The binder covered a patch of strands and adjoining loops on a TNase-like domain-containing protein from Caudoviricetes sp. A tyrosine lay on one of the strands, flanked by a largely hydrophobic, proline-containing loop and by a turn carrying a lysine and another tyrosine.

Target sequence: MKLLLALLIFLPINSYSEEQIKILRIIDADTILVSAPFMPAPLKKQMPMRLSNVDTPNINRWANCGNEAILGEEAKKYVESLIKKSKKQQVKIVGYDKYGRWLGQIYLDGKSISDSLIEKKFARPYYGGKKQSWCNK

The starting design was a 65-residue minibinder that laid two helices across this surface.

Starting sequence: SEEIEMMKAGLAKMQKQLEVLEKNLKSASPEEKKMMEKIIKMLKKAIVKAKEEIEEAEEELEEQQ

Computed backbone of the complex, before any changes:
Amino acid sequence: MKLLLALLIFLPINSYSEEQIKILRIIDADTILVSAPFMPAPLKKQMPMRLSNVDTPNINRWANCGNEAILGEEAKKYVESLIKKSKKQQVKIVGYDKYGRWLGQIYLDGKSISDSLIEKKFARPYYGGKKQSWCNK
Amino acid sequence: SEEIEMMKAGLAKMQKQLEVLEKNLKSASPEEKKMMEKIIKMLKKAIVKAKEEIEEAEEELEEQQ
């Protein structure tokens, strides 16, 4: 039976446990609460996951200006709509960020959610260091 | 700064998780061991990166004084 599970998956071989990762809630456009029940103790089985290599506008009190807060909320709603419309969701945990959160990627019907965000100008590519302001258009 | 303190807290958490996982690895089943080794590798990489970013952030703060 265990070998038949591997045959039911058309996912990368090195990602056997990824089928168990579920999206639970969208915190903001680049931060998603996910569950990974296969995580061994003492690791949590649910944690916020930061999307790798993108930066999105912050929301609420974390935004530095009104325009940033508006863009951040629009970006979050866009992510929520993409997930709702998708038939197939794939989540990959690729590491940890500098704050000890999961770092990862999400694909919806084969398309990277990070690419969708960048195309809509709701995100900028980001590879570490100081983030560019969303307020100085 | 608050960001540096958050990074240090995250670093300490990851270091503790790594310590416990490496201890538990010795008694893990072959299947558990494979997953744990993957996570250990991720934690080690992140710990190195976090130390570098904390150092850079502390240096930048000193230059602003």
């Amino acid at each position: 039976m265990k070998l038949l599970l591997a045959l039911l998956i058309f996912l990368p071989i090195n990602s056997y446990s990824e089928e168990q990762i579920k999206i639970l809630r969208i915190i903001d456009a680049d931060t998603i609460l996910v569950s990974a029940p296969f995580m061994p103790a003492p690791l949590k089985k649910q944690m916020p996951m930061r999307l790798s290599n993108v930066d999105t506008p912050n929301i609420n009190r974390w935004a530095n200006c009104g325009n940033e807060a508006i863009l951040g909320e629009e970006a979050k709603k866009y992510v929520e709509s993409l997930i709702k419309k998708s038939k197939k969701q794939q989540v990959k945990i690729v590491g940890y960020d500098k704050y000890g959160r999961w770092l990862g990627q999400i694909y919806l019907d084969g398309k990277s959610i990070s690419d969708s965000l960048i195309e809509k100008k709701f995100a900028r590519p980001y590879y570490g260091g100081k983030k560019q302001s969303w307020c100085n258009k | 700064s608050e960001e540096i303190e958050m990074m240090k807290a995250g670093l300490a958490k990851m270091q503790k998780q790594l310590e416990v996982l490496e201890k538990n690895l010795k008694s893990a089943s072959p299947e558990e061991k494979k997953m744990m080794e993957k996570i250990i590798k991720m934690l080690k990489k992140a710990i190195v990166k976090a130390k570098e970013e904390i150092e850079e952030a502390e240096e930048e703060l000193e230059e602003q004084q």

All structures and changes in binding described here were computational predictions, not experimental observations. Each variant was built on the running best, initially the starting design, and compared with it.

## Variant 1: M14Q

M14Q, in helix 1, was inferior by the score. The binder's Met14 had rested against target Tyr96 and Gly100, whereas glutamine only grazed them, and binder Glu53 lost its salt bridge to target Lys98. A polar amide was probably a poor replacement for methionine's nonpolar surface.

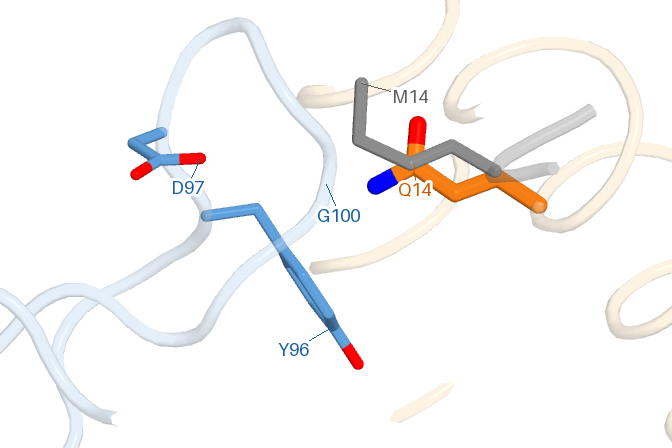
M14Q, with the old side chain in gray, the new one in orange, and target Tyr96, Asp97 and Gly100 in blue. In every panel, a dashed line is a polar contact in that particular model; the text follows the consensus of the predictions, so the two can differ.

## Variant 2: A46K

In helix 2, A46K proved far inferior by the score. Lysine kept alanine's contact with target Tyr96 and added a hydrogen bond to its backbone, but binder Met14, Leu21 and Ile39 each lost a packing partner. Accommodating the long side chain may have cost more than the bond supplied.

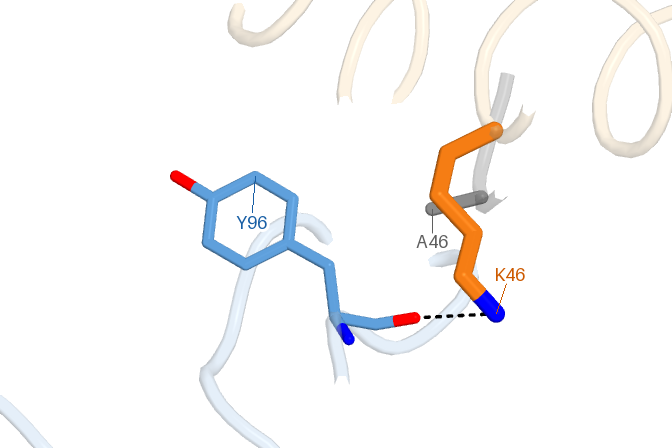
A46K beside target Tyr96.

## Variant 3: M7S

The helix 1 substitution M7S gave an inferior score. Methionine had lain against target Lys98 and Tyr99, which the short serine scarcely reached. With no other contacts changed, lost packing on this turn was the likely cause.

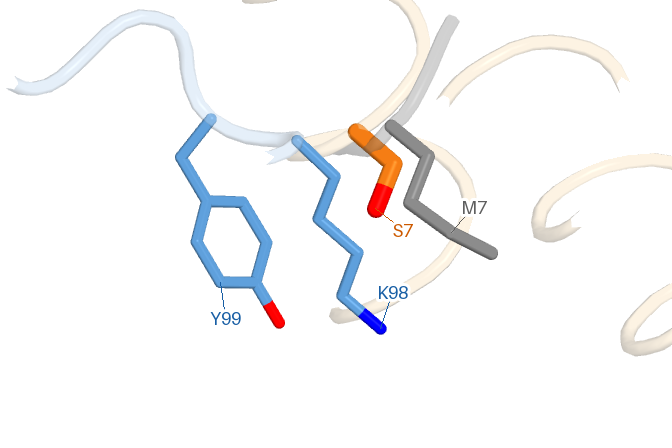
M7S with target Lys98 and Tyr99.

## Variant 4: G10V

By the score, G10V in helix 1 was far inferior. Valine made a fuller contact with target Tyr99 than glycine had, but binder Met6 lost its own contact with that ring. Binder Glu3 also lost its hydrogen bond to Tyr99 and its salt bridge to target Lys98. Glycine apparently left room for the turn to approach the helix.

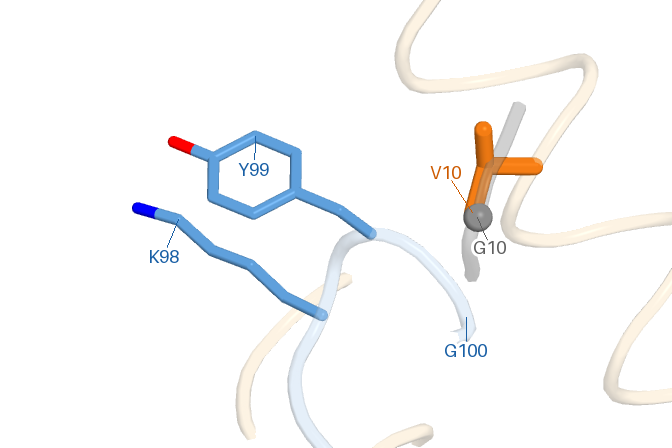
G10V near target Lys98, Tyr99 and Gly100.

## Variant 5: K38L

K38L, in helix 2, left the score essentially unchanged. Lysine's hydrogen bond to the backbone of target Asn14 gave way to a hydrophobic contact between leucine and target Ile13. The exchange seemed roughly even, and the substitution was not kept.

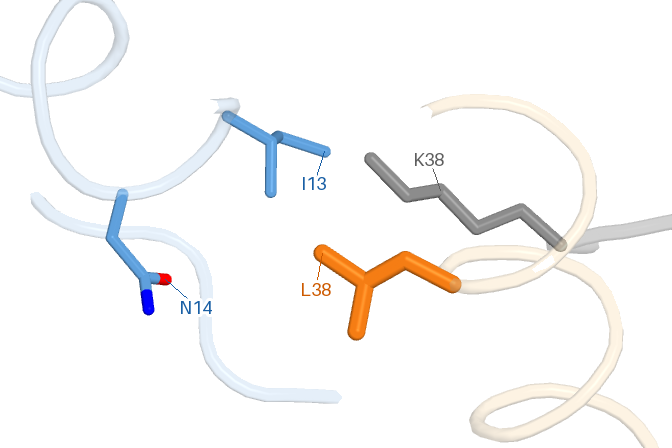
K38L alongside target Ile13 and Asn14.

## Variant 6: M14K

The M14K variant was far inferior by the score. Lysine still reached from helix 1 to target Tyr96 but no longer lay against Gly100, and the salt bridge from binder Glu53 to target Lys98 disappeared. Together with glutamine, this suggested a site that preferred a nonpolar side chain and tolerated charge especially poorly.

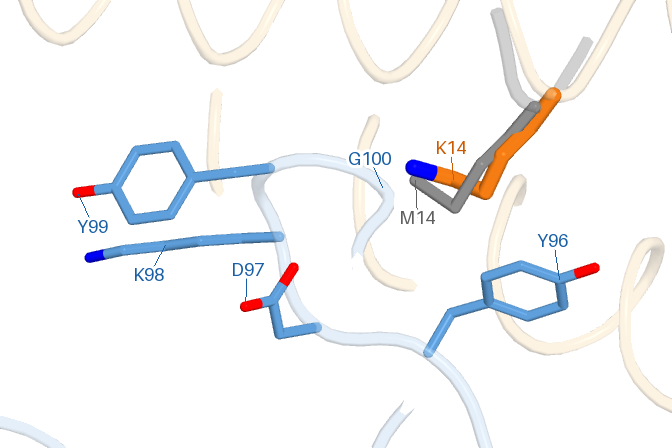
M14K and the target segment from Tyr96 to Gly100.

## Variant 7: M42V

Shortening a helix 2 side chain with M42V made the design inferior by the score. Methionine had spanned target Val94, Gly95 and Tyr96, while valine covered only the latter two, and several contacts elsewhere rearranged. Valine's shorter reach and lower helix propensity could both have contributed.

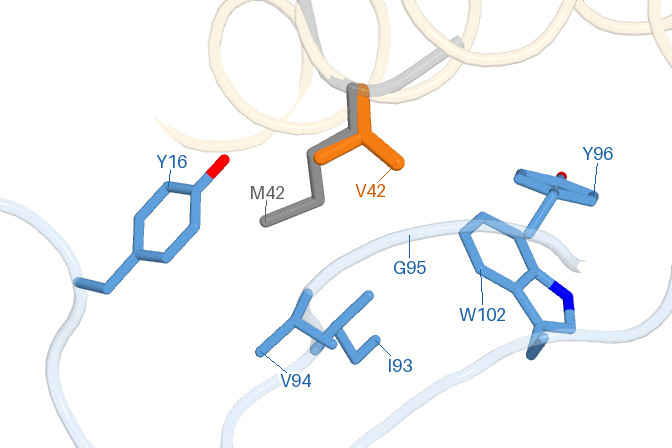
M42V with target Ile93, Val94, Gly95 and Tyr96.

## Variant 8: L43E

L43E, in the binder's helix 2, scored as inferior. Glutamate touched target Tyr96 as leucine had, although binder Leu21 lost contact with the target's own Leu43. Partly burying a carboxylate beside an aromatic ring probably stripped it of water without offering an opposite charge in return.

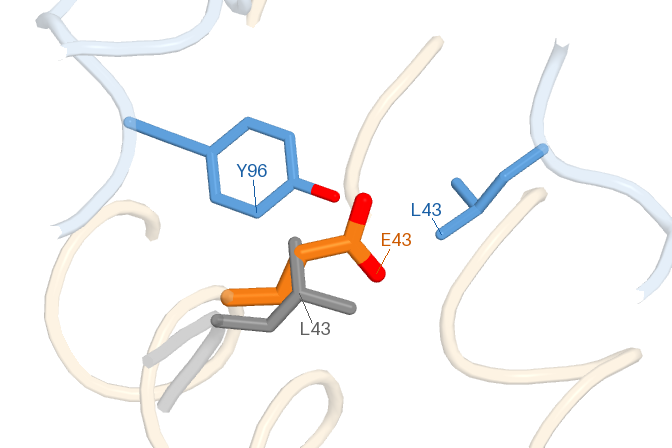
Binder L43E with target Leu43 and Tyr96.

## Variant 9: L43W

At the same binder position, L43W was far inferior by the score. Tryptophan retained the contact with target Tyr96 and extended to target Leu43, which binder Ile39 ceased to touch. The large ring may have crowded out its neighbor, so added hydrophobic surface brought no predicted benefit.

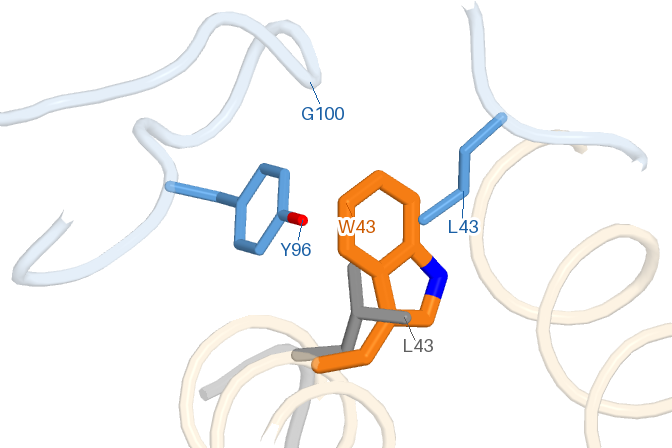
Binder L43W among target Leu43, Tyr96 and Gly100.

## Variant 10: A46I

A far inferior score followed A46I in helix 2. Isoleucine, like alanine, sat against target Tyr96, but binder Met42 lost target Val94 and binder Leu21 lost target Leu43. Since both a charged and a hydrophobic replacement fared badly, size was the likelier constraint here.

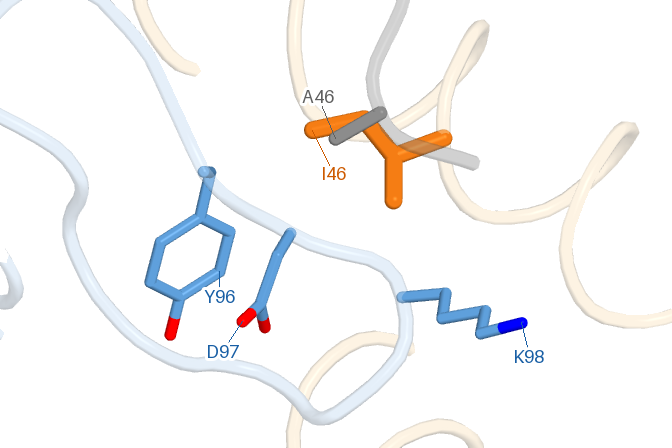
A46I near target Tyr96, Asp97 and Lys98.

## Variant 11: L43V

The binder substitution L43V was inferior by the score. Valine preserved leucine's contact with target Tyr96, yet its helix 2 neighbors loosened: Met42 came away from that tyrosine and Ile39 from target Leu43. New hydrogen bonds elsewhere apparently did not make up for the poorer fit around the smaller residue.

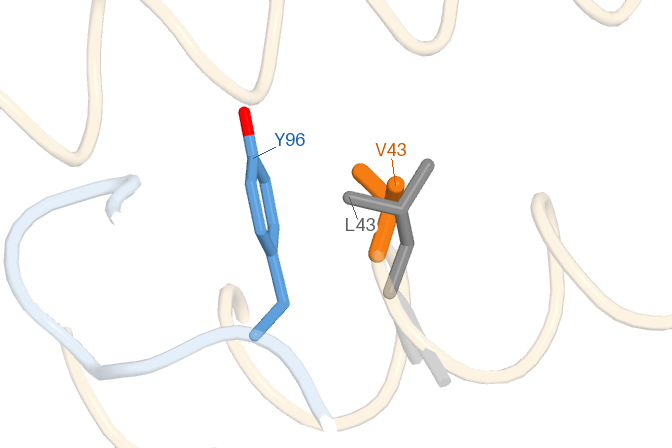
Binder L43V beside target Tyr96.

## Variant 12: E5R

E5R, in helix 1, scored about level with the running best. Neither glutamate nor arginine made a lasting contact with the target, which probably explained why reversing the charge mattered so little. The substitution was not carried forward.

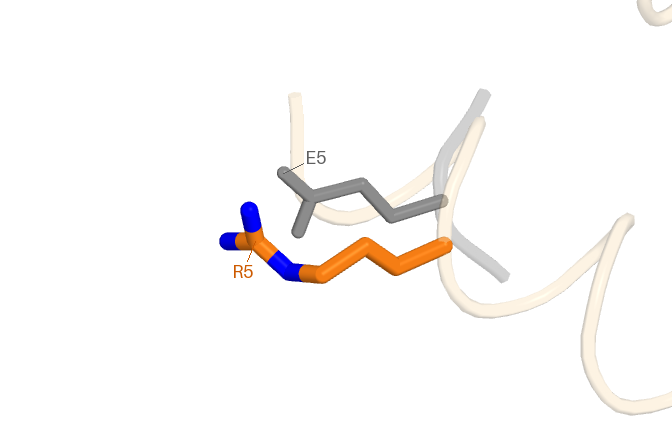
E5R, with no target residue near enough to be drawn.

## Variant 13: L43M

With L43M in helix 2, the binder was inferior by the score. Methionine met target Tyr96 just as leucine had, while binder Ile39 lost target Met39 and binder Gln17 gained target Pro42. These small changes did not clearly explain the result, although the series as a whole pointed to a preference for leucine's particular shape.

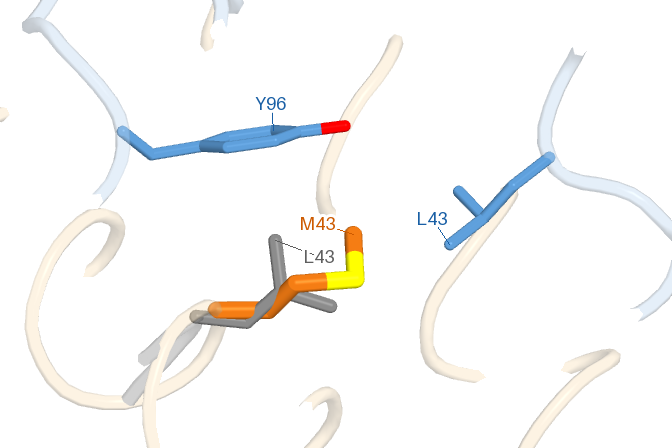
Binder L43M near target Leu43 and Tyr96.

## Variant 14: M7F

M7F, in helix 1, was far inferior by the score. Phenylalanine kept methionine's contacts with target Lys98 and Tyr99, but binder Glu3 lost its salt bridge and hydrogen bond to them. Where serine had seemed too short, the rigid ring seemed too bulky to leave those polar interactions intact.

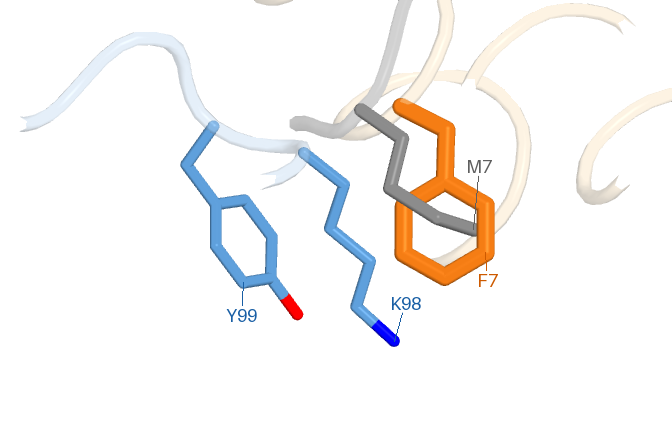
M7F beside target Lys98 and Tyr99.

## Variant 15: E32S

E32S, in helix 2, was superior by the score and replaced the starting design as the running best. Glutamate had made no stable target contact, whereas serine settled against target Phe38 and the binder shifted position. Binder Gln17 gained a hydrogen bond to target Tyr96, while binder Val20 and Asn24 met target Leu43 and Pro40, respectively. In exchange, binder Leu21 left target Pro42 and Leu43, and binder Ile39 left target Met39. A small, neutral residue may have let the helix sit more comfortably against the hydrophobic loop.

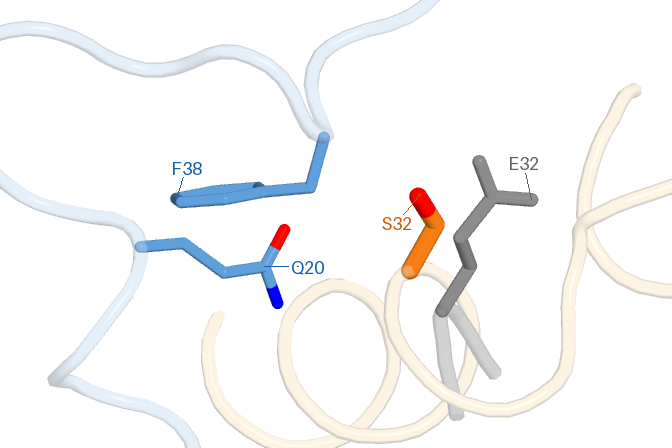
E32S near target Gln20 and Phe38, with the old binder superimposed on the new pose.

## Variant 16: I39H

Added to E32S, the helix 2 substitution I39H gave a superior score and was kept. In the running best, binder Ile39 had touched target Phe38, Tyr96 and Trp102. Histidine instead nestled among target Met39, Leu43, Ile93 and Tyr96, and formed a hydrogen bond to the tyrosine. The binder shifted again: its Leu21 regained target Pro42 and Leu43, while its Gln17 gave up the bond to Tyr96 and moved against target Lys44. The imidazole ring plausibly suited this site by supplying both a flat packing surface and a polar partner for the tyrosine.

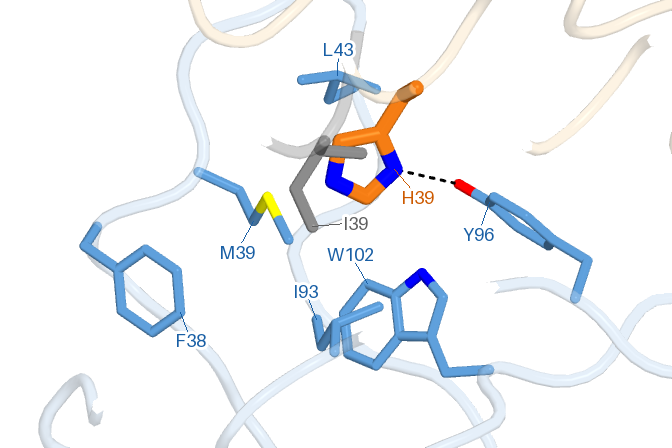
Binder I39H among target Phe38, Met39, Leu43, Ile93, Tyr96 and Trp102.

## The resulting design

The overall best design carried E32S and I39H and was far superior to the start by the score. Its interface was predicted with confidence, and binder Ser32 now lay against target Pro40.

Final sequence: SEEIEMMKAGLAKMQKQLEVLEKNLKSASPESKKMMEKHIKMLKKAIVKAKEEIEEAEEELEEQQ

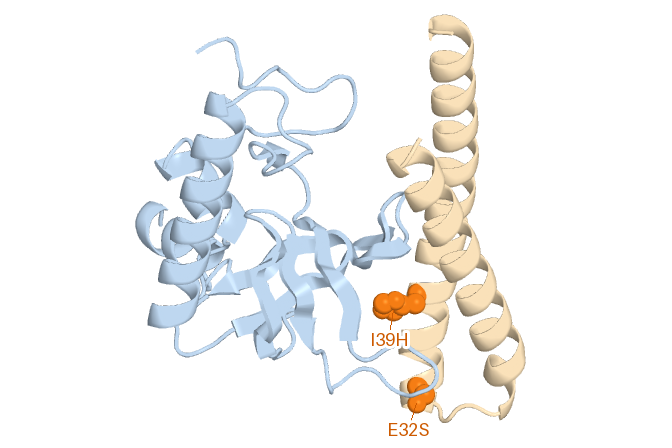
The final complex, with the target in pale blue, the binder in pale orange, and the side chains changed by E32S and I39H as orange spheres.

## What the predictions favored

The predictions favored a close fit around target Tyr96. On helix 2 of the binder, this meant a long methionine along the strand at position 42, leucine at 43 and a small alanine at 46. Beside the hydrophobic loop, a small, neutral serine was preferred to glutamate at position 32. Histidine at 39 combined packing with a hydrogen bond, though it was tested only in the presence of Ser32.

On helix 1, the modelled interface favored flexible, nonpolar methionines at positions 7 and 14 and glycine at 10, with binder Glu3 free to engage target Lys98 and Tyr99. Binder positions 5 and 38 each tolerated the one substitution tried.

The changes to avoid, on these predictions, were added bulk at binder positions 7, 10, 43 and 46, shorter side chains at 7, 42 and 43, and polar or charged replacements at 14 and 43. A new contact at the substituted residue was no guarantee of better predicted binding, especially when its neighbors lost theirs.